Student: The target is a HEAT repeat domain-containing protein from Rhodothermales.

Target sequence: MHPLHLRLADSTRGPIGAARDVAAEIAHDSDAFAVVVDGLAHPDEGGRNRSAWALDVATRSYPRRLAPHADALLAVAEADRNGGMLRRLLPSLLSRVPLTPTQARHVTDWALGILDRSRMADQANLLSALAAVALAHPDLAPGIVPRIHVALDHPAPSVRARARRLCARLDRRGLLPDS

Starting binder: SERRFEEDLAEFLREFLEDFRDFASQSPEAAREFASELEREFREYFRKEVSPDQVIRELRRILR

Co-folded model of the target and the binder:
């Protein structure tokens, strides 16, 4: 097993563990970055979560690093049955990567398919991923925007607040219907 | 450690900062409702206890 995967599987440093240290190491190393992307399929749940967390930290300032890995991120997202931290972090990562039209459709189908059965914090991030798709691929917006609009009335405060901000962004781009 | 706890909490809260600013401007009650939601989510993901007051303090600290 790769040394980075062993470090990310180590739970003795808490839920985030070595993820920040690993993020710093991979930020300018494409080979190491790809190894951490492979860690999203780690057999240990903690290893998967900390791999996603490392990618999240590493790509805040330089999201283009994710572009070669869009298919891998989506495959992990579509295969995930358990949820947890990974389901919260994958929408955030996918919202940062430039997607081809085919990839955008797959992200849309995936996010819409799990939206209602996800935890509220996950729903907020899924809406952000959907909005990012609508902004970059306006032909997909008609299938996305109604679901963001409905979330303005969601019982969870975080989902309502996110929906409000996302609707404002979509409106500035002329993607909300009507008025 | 306490420093690591604070770092983990700040990291978790980072993506909710704009949501909090927008929601909390409505009332102190809205701010507390938001913080209670995040307290439950933090406990679920991190298996650590945090009070809504700690959540609010940390969100406000980060927003400065």
């Amino acid at each position: 097993m790769h040394p980075l995967h062993l470090r990310l599987a180590d739970s003795t440093r808490g839920p985030i563990g070595a993820a920040r240290d690993v993020a710093a190491e991979i930020a300018h190393d494409s080979d190491a970055f790809a190894v951490v992307v492979d860690g999203l399929a780690h057999p240990d749940e903690g290893g998967r979560n900390r791999s996603a967390w490392a990618l999240d930290v590493a790509t805040r300032s330089y999201p283009r690093r994710l572009a070669p890995h869009a298919d891998a991120l989506l495959a992990v997202a579509e295969a995930d049955r358990n949820g947890g931290m990974l389901r919260r972090l994958l929408p955030s990562l996918l919202s940062r990567v430039p997607l081809t039209p085919t990839q955008a459709r797959h992200v849309t189908d995936w996010a819409l398919g799990i939206l209602d059965r996800s935890r509220m914090a996950d729903q907020a991030n899924l809406l952000s991923a959907l909005a990012a798709v609508a902004l970059a691929h306006p032909d997909l917006a008609p299938g996305i925007v109604p679901r963001i609009h409905v979330a303005l009335d969601h019982p969870a405060p975080s989902v309502r607040a996110r929906a409000r901000r996302l609707c404002a962004r979509l409106d500035r781009r002329g993607l909300l219907p009507d008025s | 450690s306490e420093r690591r706890f604070e770092e983990d909490l700040a990291e978790f809260l980072r993506e909710f900062l704009e949501d909090f600013r927008d929601f909390a401007s409505q009332s102190p009650e809205a701010a507390r409702e938001f913080a209670s939601e995040l307290e439950r989510e933090f406990r679920e993901y991190f298996r650590k206890e945090v009070s809504p007051d700690q959540v609010i303090r940390e969100l406000r600290r980060i927003l400065r």

Tutor: Every structure and binding outcome here is computed rather than measured.

Student: What does F23E do to the binder?

Tutor: Predicted binding is stronger, so this candidate becomes the incumbent. In the binder's second helix, F23 lies against the target's P157, R160 and A161. Glutamate still reaches the proline and alanine, and forms salt bridges with target R160 and R164. An acid plausibly suits these positive surroundings, though the bridges themselves need not be the source of the gain.

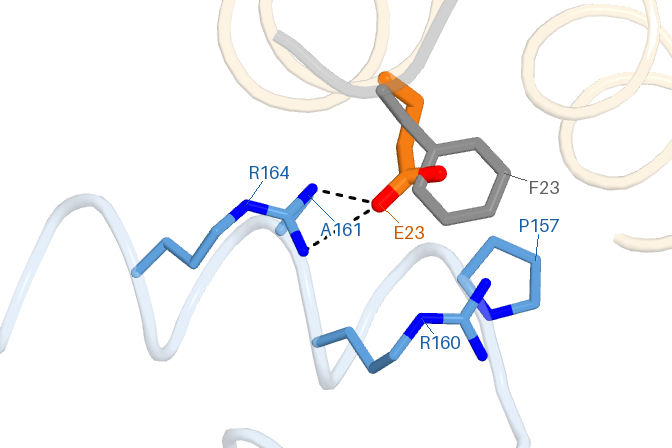
F23E beside target P157, R160, A161 and R164, with the old side chain gray, the new one orange and target residues blue. Here and below, any dashes link polar atoms that lie close in one sampled model; the discussion ignores those that don't recur across predictions.

Student: How does Y45E fare?

Tutor: It scores level with the incumbent, so Y45 stays. This third-helix tyrosine rests against target G84, M85 and R88 and hydrogen-bonds to D122. Glutamate gives up G84 and D122 but forms salt bridges with R88 and R119, apparently an even trade.

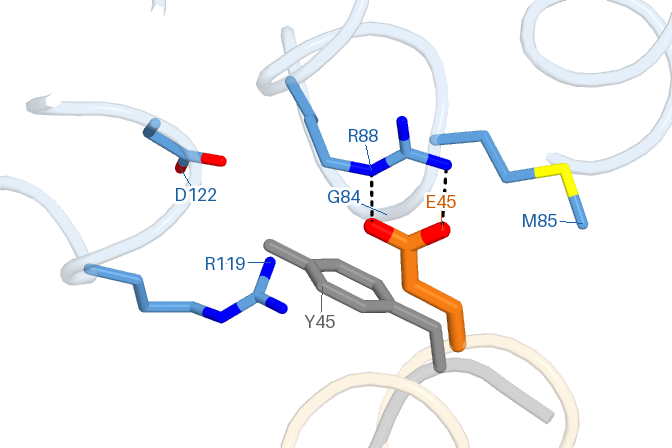
Y45E with target G84, M85, R88, R119 and D122.

Student: What about E23K?

Tutor: The candidate is predicted to bind far more weakly and is dropped. Lysine keeps the contacts with target P157 and A161, but puts a positive charge beside R160 and R164, where glutamate has salt bridges. Repulsion is the likely cause.

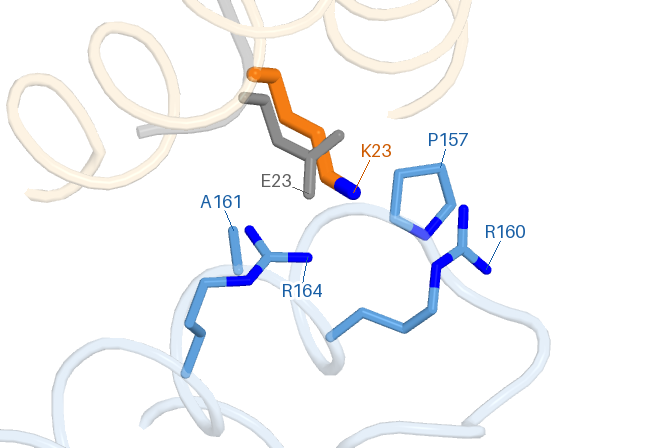
E23K with target P157, R160, A161 and R164.

Student: And F46V?

Tutor: It scores far below the incumbent, so F46 remains. From the third helix, the phenylalanine covers a hydrophobic patch made of target P15, I16 and W53. Valine reaches only P15, and binder E11 also loses touch with I16. Valine is probably too short to cover this patch.

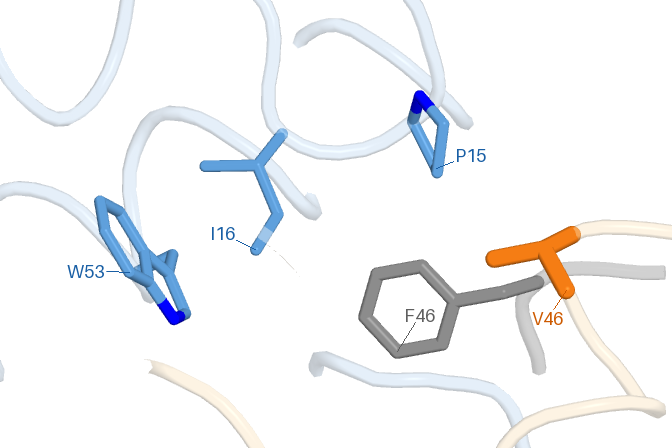
F46V with target P15, I16 and W53.

Student: What happens with R4Q?

Tutor: Predicted binding is essentially unchanged, and the edit is not kept. R4, in the binder's first helix, leans against target R13, whereas glutamine only grazes R13 and R20. Removing a positive charge near arginines brings no benefit here, perhaps because the contact is peripheral.

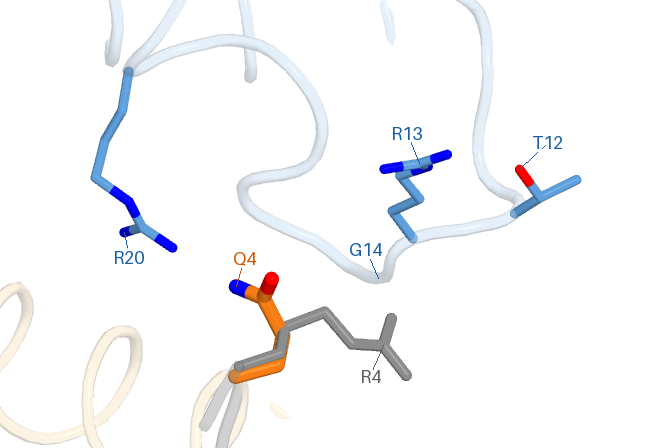
R4Q with target T12, R13, G14 and R20.

Student: How does E41D compare?

Tutor: It ties with the incumbent, which stands. E41, in the third helix, forms a salt bridge with target R119 and contacts A121. The shorter aspartate loses the bridge and hardly reaches A121, while binder F12 and F16 gain interactions with target R88. Either those compensate or the bridge contributes little.

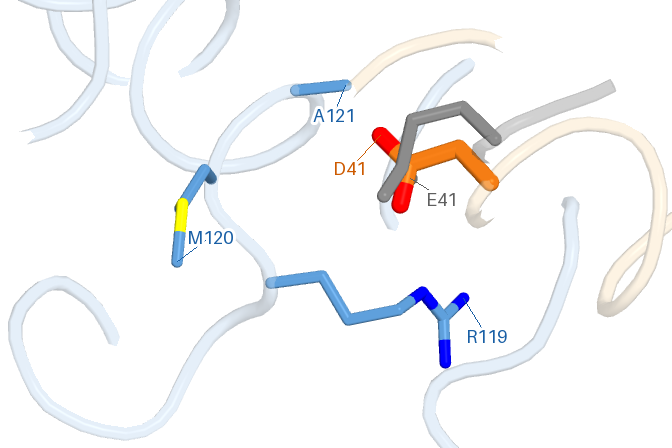
E41D with target R119, M120 and A121.

Student: What comes of E18A/D22N?

Tutor: The pair scores about the same as the incumbent and is set aside. Both positions are in the second helix. Alanine at 18 touches target R165, as the glutamate does. Asparagine at 22 replaces a salt bridge to target R164 with a hydrogen bond, and also meets R165. Neither charge seems essential, although the paired edits could mask each other.

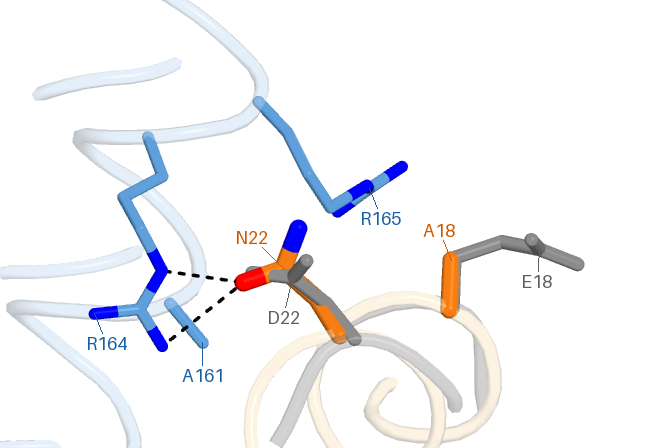
E18A/D22N with target A161, R164 and R165.

Student: And R4K/F16L?

Tutor: Predicted binding is weaker, so neither edit is kept. At position 4, contact with target R13 gives way to a lysine near the like-charged R20. F16, in the loop after the binder's first helix, sits against target A121 and S158, while leucine loses A121 and only brushes R88, S158 and R162. Poorer packing may matter, but this candidate cannot separate the edits.

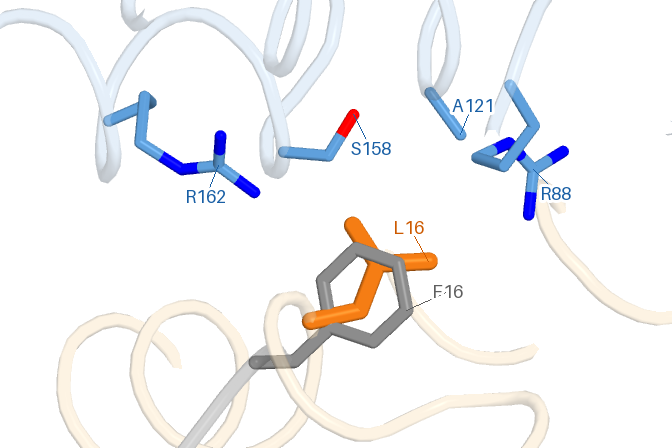
F16L with target R88, A121, S158 and R162.

Student: What does E23A do?

Tutor: It makes no real difference to predicted binding, and E23 stays. Alanine gives up the salt bridges to target R160 and R164 and the contacts with P157 and A161, though binder D22 now meets A161. So the bridges look dispensable, and the contacts don't fully explain glutamate's advantage over phenylalanine. The firmer inference is that this position should not be positive.

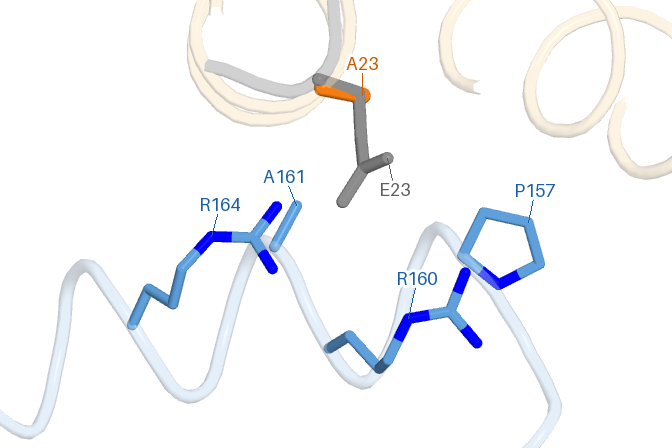
E23A with target P157, R160, A161 and R164.

Student: How about E18Y/F46I?

Tutor: This candidate matches the incumbent without replacing it. Tyrosine at 18 keeps the contact with target R165. Isoleucine at 46 loses target P15 but holds I16 and W53, the residues valine misses. That suggests reaching them matters more than having a ring, provided E18Y is not hiding a cost.

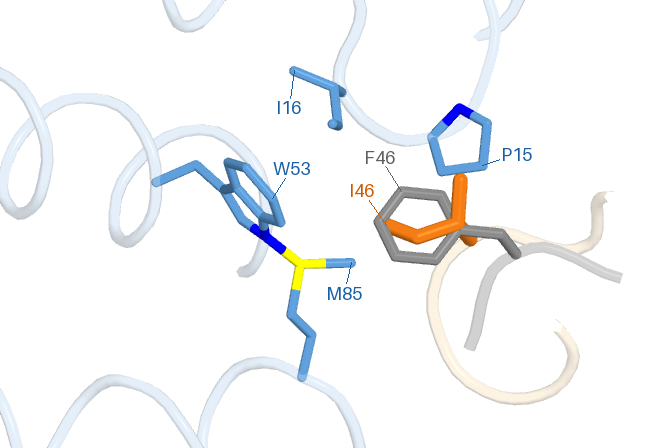
F46I with target P15, I16, W53 and M85.

Student: Where does E11L/Y45F land?

Tutor: It scores alongside the incumbent and is not carried forward. E11, in the first helix, contacts target I16 and W53 and forms a salt bridge with R60, but lies near the like-charged D56. Leucine keeps the hydrophobic contacts, adds R20 and sheds both charge interactions. Phenylalanine at 45 keeps target G84 and M85, trades R88 for R119, and lacks the hydroxyl that bonds to D122. Together, these nonpolar replacements appear tolerable.

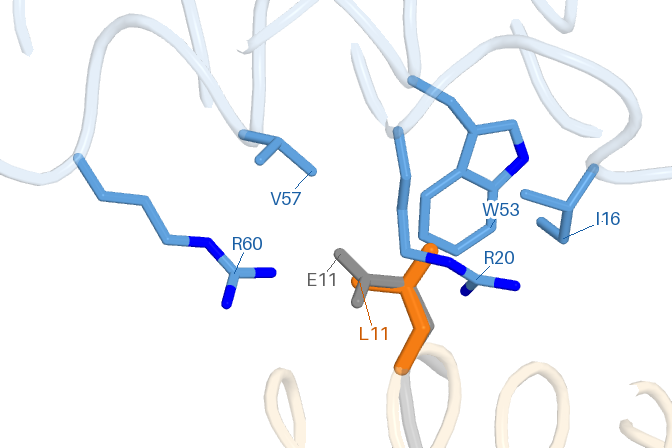
E11L with target I16, R20, W53, V57 and R60.

Student: And E23Y/E37D?

Tutor: Predicted binding holds steady, and the incumbent is retained. Tyrosine at 23 stays against target P157 and A161, with a hydrogen bond to R160 in place of the salt bridges. In the third helix, E37 hydrogen-bonds to target S158, including its backbone. Aspartate loses those bonds, keeps M120 and picks up P157. The bonds seem replaceable, at least in this combination.

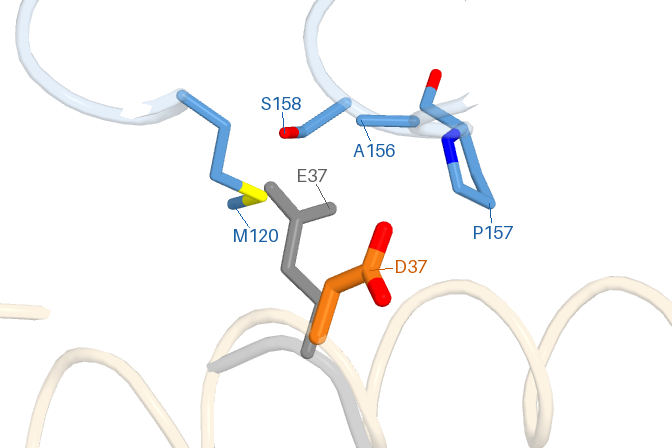
E37D with target M120, A156, P157 and S158.

Student: What is the effect of R14Q?

Tutor: The prediction stays about where it is, so R14 remains. This first-helix arginine sits near target R60, and glutamine turns that like-charge pairing into a neutral contact. Any repulsion there is presumably mild.

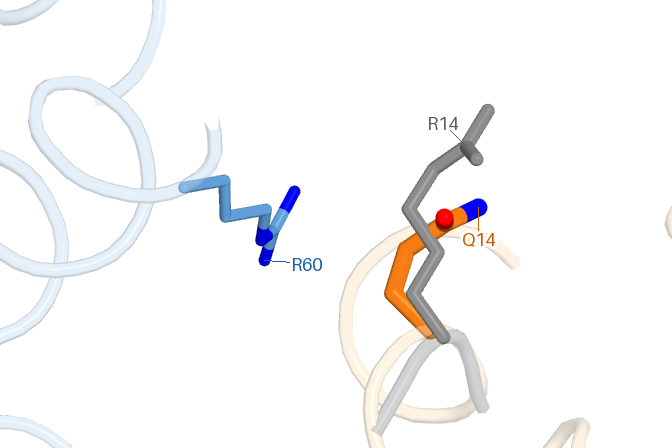
R14Q with target R60.

Student: What about F16I?

Tutor: It is predicted to bind more weakly and is discarded. Isoleucine loses the ring's contacts with target A121 and S158 and only skims R88 and R162. Binder E41 also loses A121, as it does in the candidate with leucine at 16. Since this edit stands alone, it suggests more directly that a branched aliphatic side chain cannot fill the ring's place.

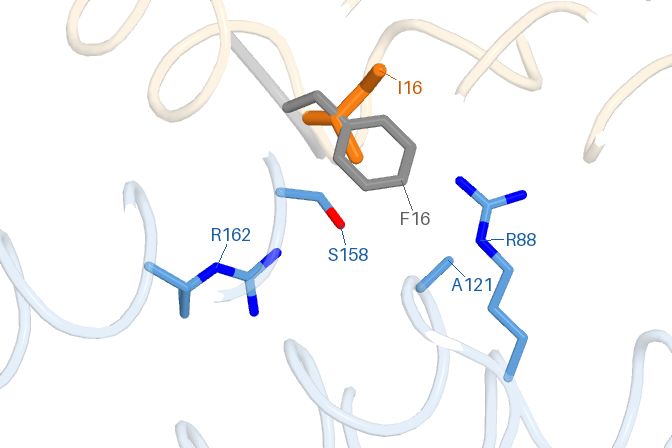
F16I with target R88, A121, S158 and R162.

Student: And F16Y?

Tutor: This candidate scores above the incumbent and takes its place, carrying F23E and F16Y. Tyrosine loses target S158 but keeps A121 and adds a hydrogen bond to N125. Next door, binder E15 trades its interactions with target R88 and N125 for a hydrogen bond to S92, and comes near D56. The likely advantage is a ring that still reaches A121, with a hydroxyl that finds a polar partner.

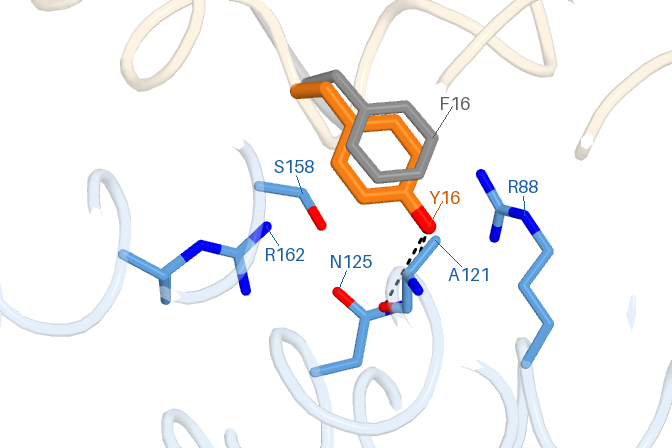
F16Y with target R88, A121, N125, S158 and R162.

Student: How does E11Q/F12Y do?

Tutor: Predicted binding is much weaker, so both edits are dropped. Glutamine at 11 keeps target I16 and W53 but loses the R60 salt bridge. At neighboring position 12, tyrosine still lies against target R88, but an ordinary hydrogen bond replaces the backbone one. Binder Y45 meanwhile loses target R88 and D122. The candidate with E11L also lacks the R60 and D122 interactions without a penalty, so the contacts don't clearly explain this drop, and neither edit can be blamed alone.

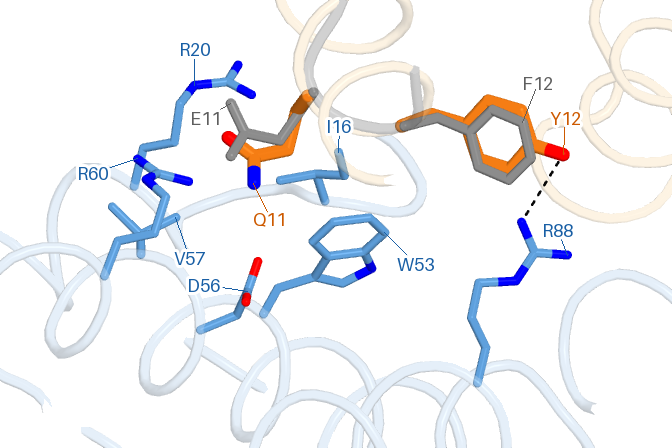
E11Q/F12Y with target I16, R20, W53, D56, V57, R60 and R88.

Student: What happens with D8L/L38F?

Tutor: The candidate is predicted to bind more tightly and becomes the incumbent. D8, in the first helix, touches target I16 and forms a salt bridge with R20. Leucine gives up the bridge and spreads across P15, I16 and W53, while binder F46 cedes I16. In the third helix, L38 has no consistent contact with the target, but phenylalanine reaches A121 and S158. Added hydrophobic packing plausibly explains the gain, though the credit belongs to the pair.

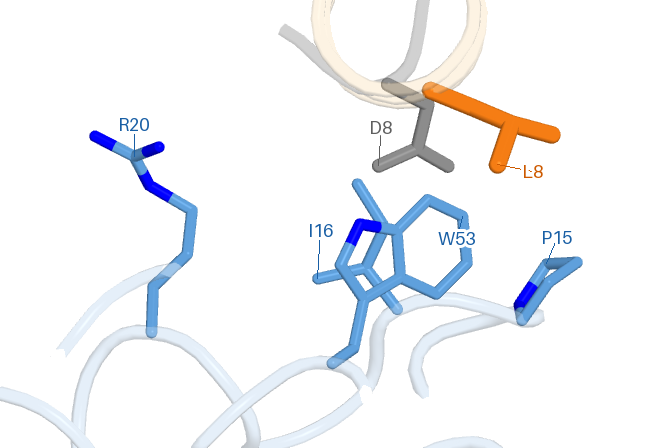
D8L with target P15, I16, R20 and W53.

Student: Which design is best overall?

Tutor: The one carrying D8L/F16Y/F23E/L38F. It scores far above the starting binder, and its interface is modelled with confidence.

Final binder: SERRFEELLAEFLREYLEDFRDEASQSPEAAREFASEFEREFREYFRKEVSPDQVIRELRRILR

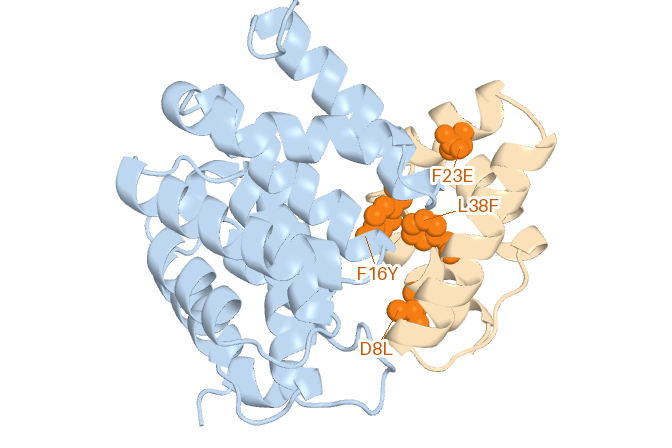
The final complex, with the target pale blue, the binder pale orange and the side chains that differ from the start as orange spheres.

Student: So what does this target want from a binder?

Tutor: The predictions favor good cover of two patches. Target P15, I16 and W53 take hydrophobic side chains: leucine at binder position 8 and phenylalanine at 46, where isoleucine also seems to serve. Around target A121, they favor an aromatic ring at binder 16, preferably tyrosine bonding to N125. Phenylalanine at 38 adds cover there, though its support comes only jointly with leucine at 8.

Near the target's arginines, binder E15 and D19 form salt bridges in the final model, but neither is ever edited. Glutamate suits position 23, with alanine doing about as well. Positions 4, 14, 18, 22, 37, 41 and 45 tolerate some change, and individual salt bridges often appear expendable. The predictions argue against a positive charge at 23, a side chain as short as valine at 46, a branched aliphatic residue at 16, and the combination E11Q/F12Y.